The target, a CheW-like domain-containing protein from Roseobacteraceae: MHDTQTESRTANRVEIVCFTVEDQDFSIEISHVLEIRGWTSTTTLPHAPDFVVGMMNLRGTVLPVVDLSLRLGFGKTEPGKRHVIIIAQIDHKIIGFLVDAVSDIITVDEAEMQATPDVSSSRTQAFIRGVHSLDDKLVRAIDVREVLPREAPLSA

The starting binder, a nanobody: QVQLQESGGGLVQTGGSLRLSCKASGRTSRLGSMAWSRQAPGKQREFVASINLRDGDTYYSGSVKGRFTVSRDNAKETVYLQMNDLKPEDSAVYYCAASLVSVDSDNYDRAKYWGRGTQVTVSS

The site is mostly strand, spanning target Leu34 to Gly38 and Asp100 to Thr107. Its hydrophobic residues, including Ile36, Val84, Val102 and Ile105, are bordered by charged ones such as Glu15, Glu35 and Arg82. The binder's CDR3 loop makes most of the contacts, with CDR1 reaching target Glu15 and CDR2 reaching target Glu35. Numbering is sequential along each chain and follows no antibody scheme.

Every structure and binding outcome here is computed, not measured. Each design makes replacements in the template, the best binder so far.

What does Lys112 to His in CDR3 do? The design is predicted to bind more tightly and becomes the template. Histidine keeps lysine's contact with target Ser103 and adds a hydrogen bond to the backbone of target Val102. Its shorter, stiffer side chain may be better placed to meet that strand.

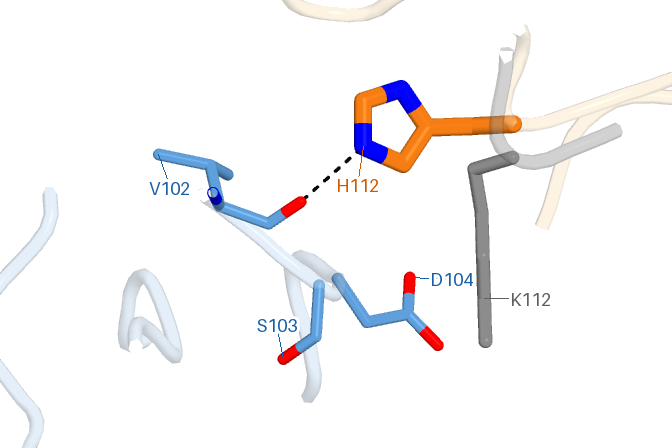
Lys112 to His, with the old side chain gray, the new one orange, and target Val102, Ser103 and Asp104 blue. Each close-up shows one of several predicted models, with close polar atoms joined by dashes; the description keeps to bonds found in a majority of the models.

How does Leu31 to Arg in CDR1 fare alongside Asp104 to Asn in CDR3? Predicted affinity is far lower. Leu31 had no stable contact, whereas Arg31 lies against target Ile30 and Val33 and hydrogen-bonds to the latter's backbone. Binder Arg30 loses its hold on both, and on target Ile105, so one arginine seems to displace the other. Binder position 104 has no lasting partner either way.

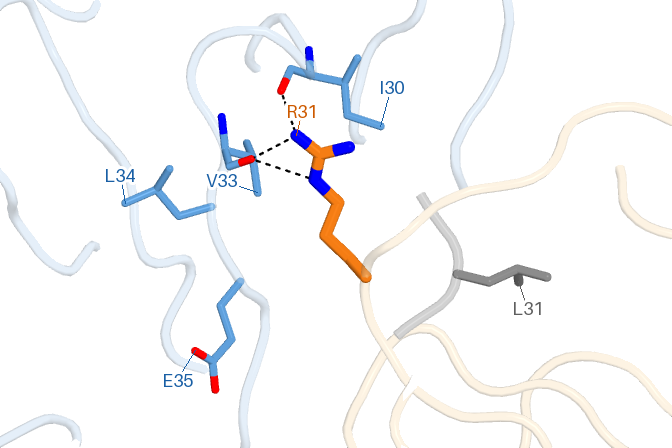
Leu31 to Arg near target Ile30 and Val33, with the old binder laid onto the new pose.

What follows from Asp55 to Asn in CDR2 with Leu100 to Tyr and Val101 to Arg in CDR3? This design is predicted to bind much more weakly. In the template, Leu100 rests on target Val102, Asp104 and Ile105, and Val101 on target Ile36, Arg37 and Val84, while Asp55 only grazes target Arg59. No reliable pose emerges, but added bulk and charge plausibly suit this largely hydrophobic patch poorly.

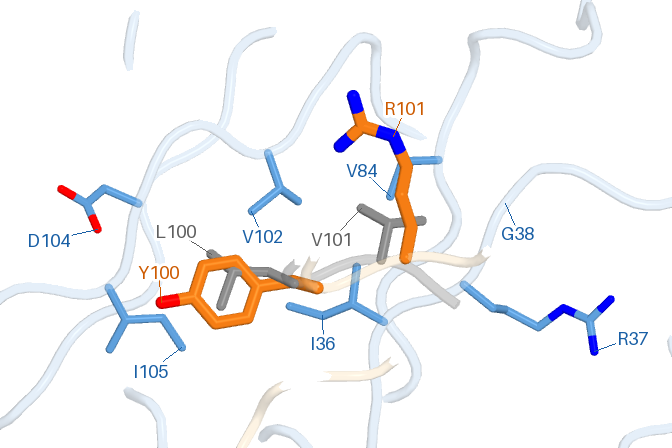
Leu100 to Tyr and Val101 to Arg, laid onto the earlier pose near target Ile36, Val84 and Ile105.

And Ser102 to Gly, Asp106 to Gly and Asn107 to His, all in CDR3? Predicted affinity falls sharply, and the binder cannot be placed with confidence. Ser102 paired its backbone with target Ile36 and Gly38, while the other two made little contact. Glycine can form the same backbone bonds, so the cost may lie in a floppier loop.

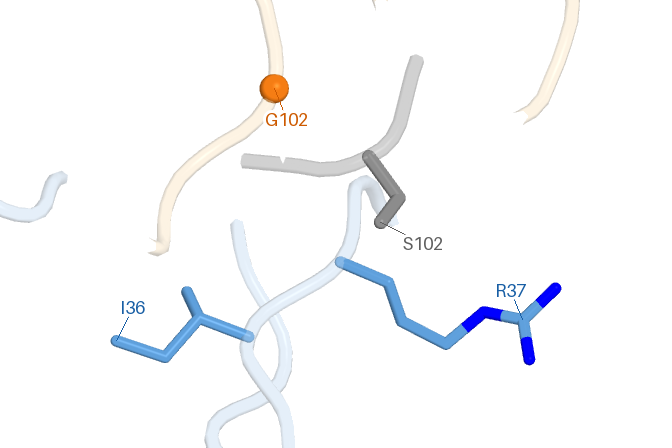
Ser102 to Gly beside target Ile36 and Arg37.

What happens with Leu53 to Trp in CDR2 and Leu100 to Phe in CDR3? The design is predicted to bind far more weakly. Binder position 53 engages nothing before or after. Phe100 keeps leucine's partners and adds target Ile36, but binder Ser102 loses its backbone pairing with target Ile36 and Gly38.

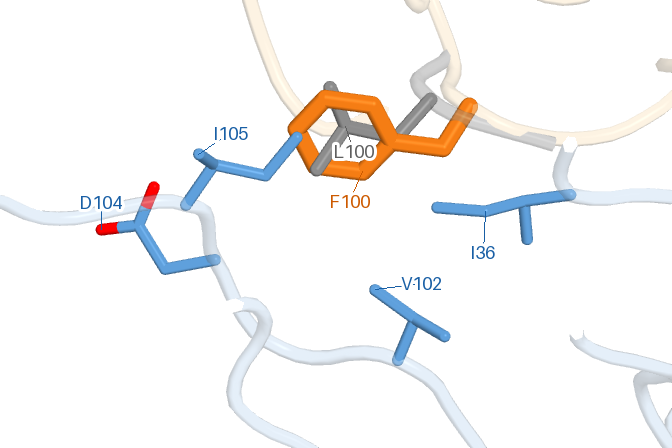
Leu100 to Phe among target Ile36, Val102, Asp104 and Ile105.

What about Leu100 to Phe alone? Predicted affinity is lower, though by less, suggesting that Trp53 carried its own cost. The ring again reaches target Ile36, while binder Val101 loses that residue and binder Ser102 loses both backbone bonds. In this template, the ring appears to crowd its neighbours, and new salt bridges to target Glu35 and Lys81 do not compensate.

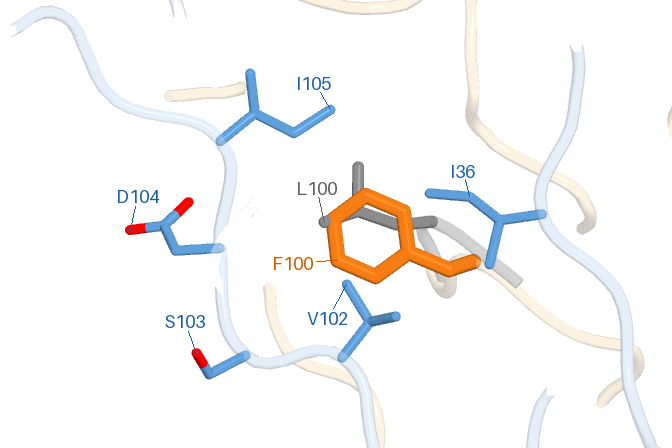
Leu100 to Phe beside target Ile36 and Val102 through Ile105.

How does Arg54 to Lys in CDR2 combine with Val101 to Tyr and Asn107 to Asp in CDR3? The result is predicted to bind more weakly. Lys54 still touches target Glu35, and Asp107 gives up only marginal contacts. Tyr101 trades target Arg37 for target Val102, and binder Ser102 loses its backbone bond to target Gly38, perhaps because the larger ring shifts the loop.

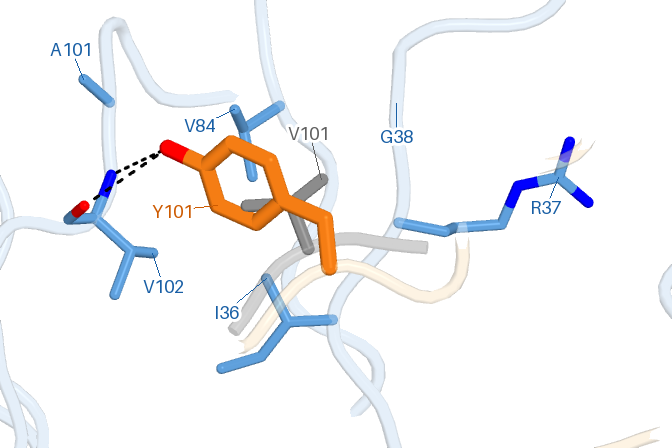
Val101 to Tyr among target Ile36, Arg37, Val84 and Val102.

What comes of Met34 to Leu, Asn52 to Phe and Ser105 to Glu, one in each CDR? Predicted affinity is higher, and all three enter the template. None of the old residues held the target, and among the new ones only Phe52 does, lying against target Glu35. Binder Arg54 gains a salt bridge to that glutamate, and binder Arg30 gains one to target Glu15. These gains may outweigh a few lost contacts, though no single replacement can be credited.

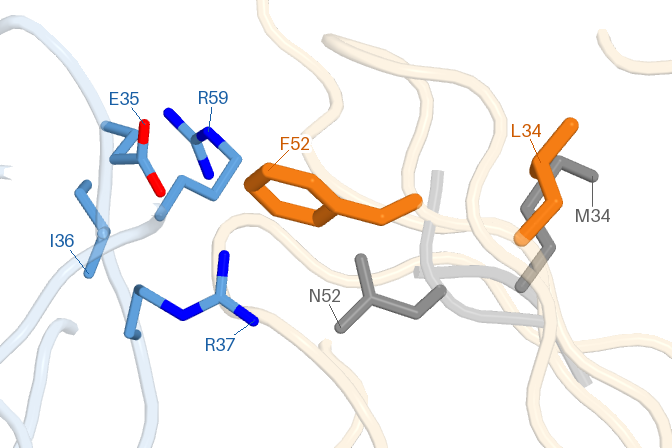
Asn52 to Phe and Met34 to Leu, with target Glu35, Arg37 and Arg59.

What do Ser102 to Thr and Asp109 to Arg do in CDR3? They lower predicted affinity greatly. Thr102 keeps serine's hydrogen bonds, but Arg109 forfeits the salt bridge to target Arg82, and binder Phe52 leaves target Glu35. Reversing a charge beside an arginine is a likely cause, although threonine's branching could contribute.

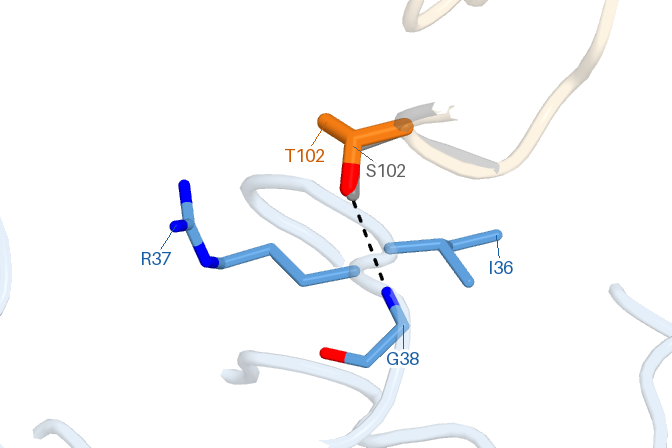
Ser102 to Thr beside target Ile36, Arg37 and Gly38.

Where do Phe52 to Val in CDR2 and Leu100 to Ser in CDR3 lead? This design is predicted to bind much more weakly and has no dependable pose. Both side chains shrink, presumably giving up packing against target Glu35 and against target Val102 and Ile105, where polar serine is a poor match.

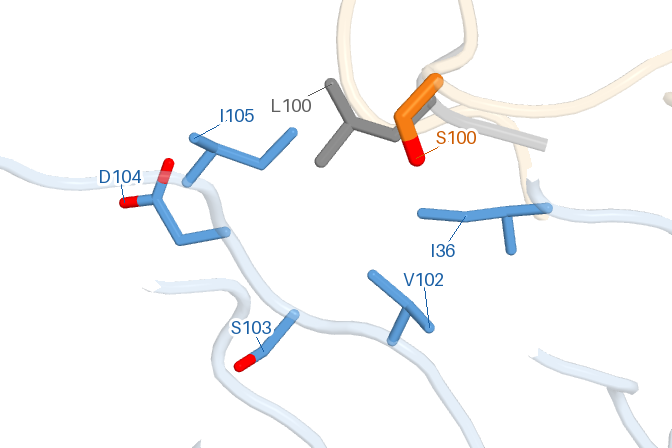
Leu100 to Ser, laid onto the earlier pose near target Val102 and Ile105.

How about Arg54 to Lys in CDR2 with Val101 to Ile and Arg110 to Tyr in CDR3? Predicted affinity is much lower. Lys54 still touches target Glu35 but lacks arginine's salt bridge and its hydrogen bond to the backbone of target Leu34. Ile101 loses target Arg37, and binder Ser102 loses target Gly38. Tyr110 retains target Arg82 and adds target Val84, which apparently cannot offset those losses.

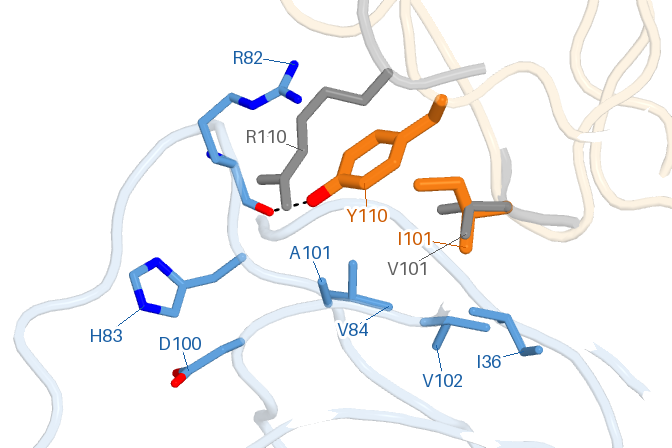
Val101 to Ile and Arg110 to Tyr near target Ile36, Arg82 and Val84.

What does Leu31 to Arg do by itself in CDR1? The design is predicted to bind more weakly. Unlike leucine, Arg31 engages target Ile30, Val33, Glu35 and Ile36. Yet binder Arg30 again loses its packing, along with its salt bridge to target Glu15. The new contacts seem to be worth less than those they displace.

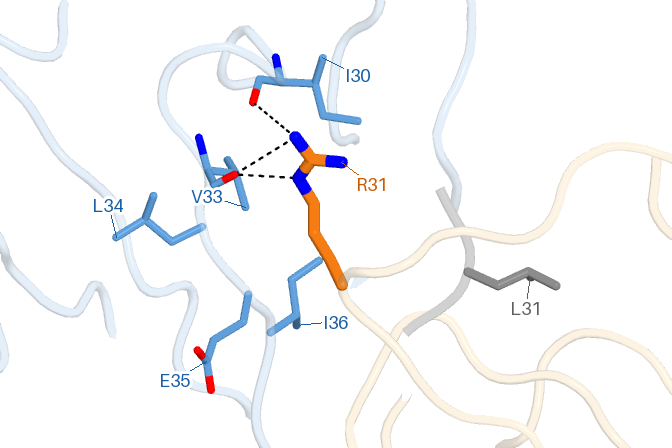
Leu31 to Arg near target Ile30, Val33 and Ile36, with the old binder laid onto the new pose.

What is the effect of Arg30 to Asp in CDR1 with Arg110 to Ile in CDR3? Predicted affinity drops, and the binder sits differently. Asp30 keeps none of arginine's contacts, possibly because target Glu15 repels it. Ile110 lies on target Val102 and Ile105, whereas Arg110 held the backbone of target Arg82. Either replacement could drive the shift.

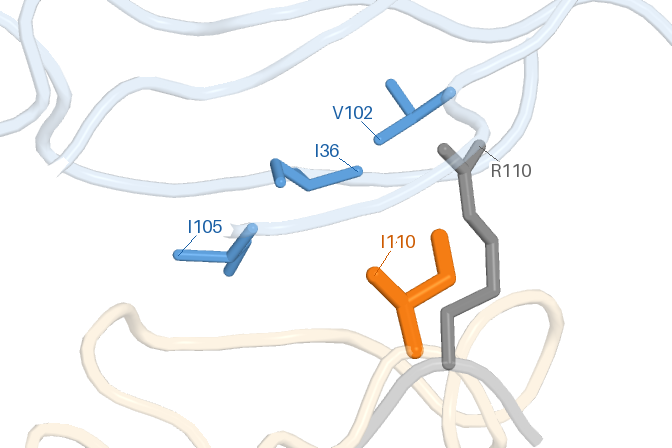
Arg110 to Ile near target Val102 and Ile105, with the old binder laid onto the new pose.

How does Phe52 to Gln in CDR2 fare? It is predicted to bind far more weakly. Glutamine does not maintain the ring's contact with target Glu35. In CDR3, Leu100 also loses target Val102, and Ser102 its backbone pairing with target Ile36. This single replacement suggests that the ring helps seat the wider interface.

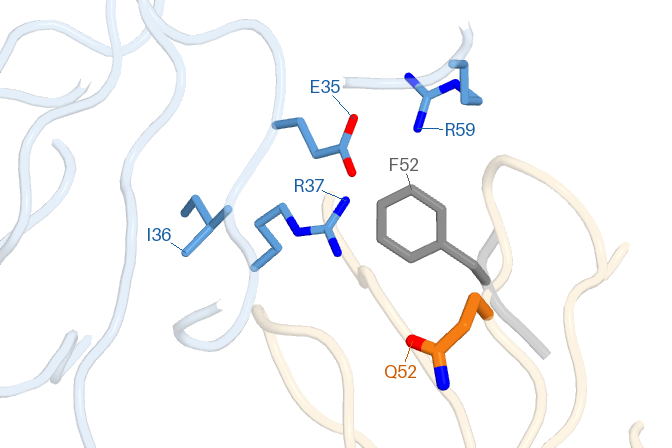
Phe52 to Gln near target Glu35, Arg37 and Arg59.

What of Phe52 to Leu in CDR2 with Leu100 to Glu and Ser102 to Gly in CDR3? Predicted affinity is far lower, with no trustworthy pose to inspect. The old residues met target Glu35, the patch around target Ile105 and the backbone of target Ile36, respectively. Losing the ring, burying a charge and loosening the loop could each contribute.

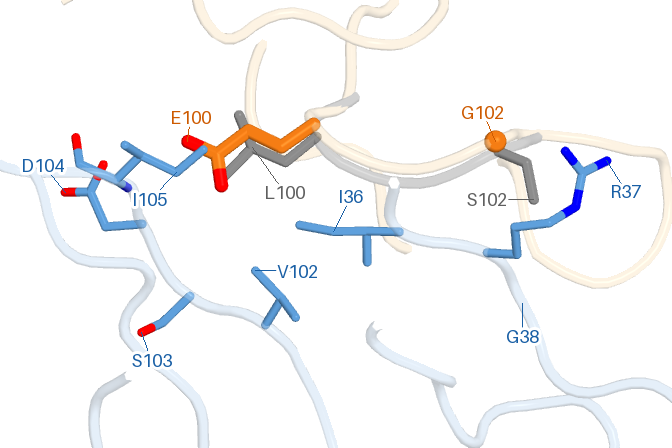
Leu100 to Glu and Ser102 to Gly, laid onto the earlier pose near target Ile36, Asp104 and Ile105.

What happens when Arg30 to His in CDR1 accompanies Leu100 to Phe in CDR3? The design is predicted to bind more tightly and becomes the template. His30 still lies against target Ile30 and Ile105, and exchanges the salt bridge to target Glu15 for a hydrogen bond and packing. Phe100 keeps leucine's partners, this time without reaching target Ile36, and binder Ser102 stays paired with that residue. The ring thus seems acceptable when the pairing survives, though its contribution cannot be separated from histidine's.

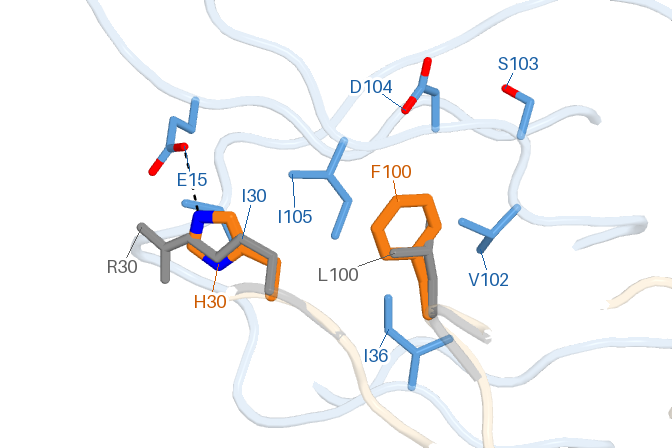
Leu100 to Phe and Arg30 to His with target Glu15, Ile30, Val102 and Ile105.

What results from Val101 to Phe, Ser102 to His and Arg110 to Gly in CDR3? Predicted affinity falls steeply, and the pose is uncertain. The two larger residues may not fit where valine and serine lay along target Ile36 and Arg37, while glycine removes a side chain that hydrogen-bonded to the backbones of target Arg82 and Asp100.

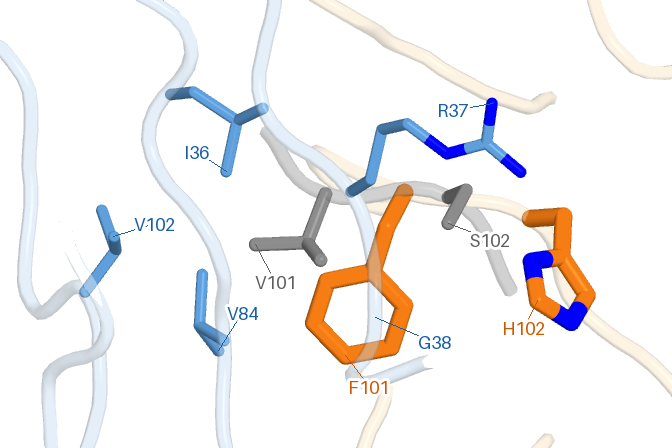
Val101 to Phe and Ser102 to His near target Ile36, Arg37 and Val84.

The best design carries Arg30 to His, Met34 to Leu, Asn52 to Phe, Leu100 to Phe, Ser105 to Glu and Lys112 to His. Its interface is modelled with confidence, and it is predicted to bind far more tightly than the starting nanobody.

Its sequence: QVQLQESGGGLVQTGGSLRLSCKASGRTSHLGSLAWSRQAPGKQREFVASIFLRDGDTYYSGSVKGRFTVSRDNAKETVYLQMNDLKPEDSAVYYCAASFVSVDEDNYDRAHYWGRGTQVTVSS

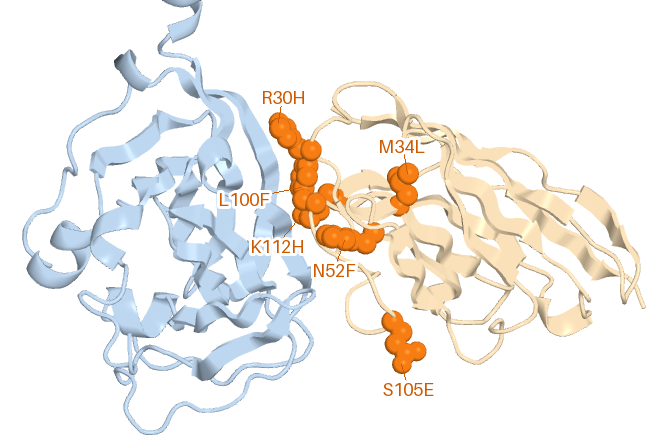
The final complex, with the target pale blue, the binder pale orange and the replaced side chains as orange spheres.

Against this target, the predictions favor a CDR3 with leucine or, in a suitable setting, phenylalanine at 100, a compact valine at 101, and a serine at 102 whose backbone pairs with target Ile36. Around that core, they favor an aromatic ring at binder position 52 and arginine at 54 against target Glu35, Asp109 and Arg110 against target Arg82, and His112 bonded to the backbone of target Val102. Binder position 30 does best with a side chain that both packs and makes a polar contact with target Glu15.

The predictions disfavor arginine at binder position 31, which appears to displace its neighbour. Mostly on the evidence of combined replacements, they also disfavor polar or charged residues at 100, larger ones at 101, new glycines in CDR3, reversed charges at 30 or 109, and extra packing gained at the expense of backbone pairing.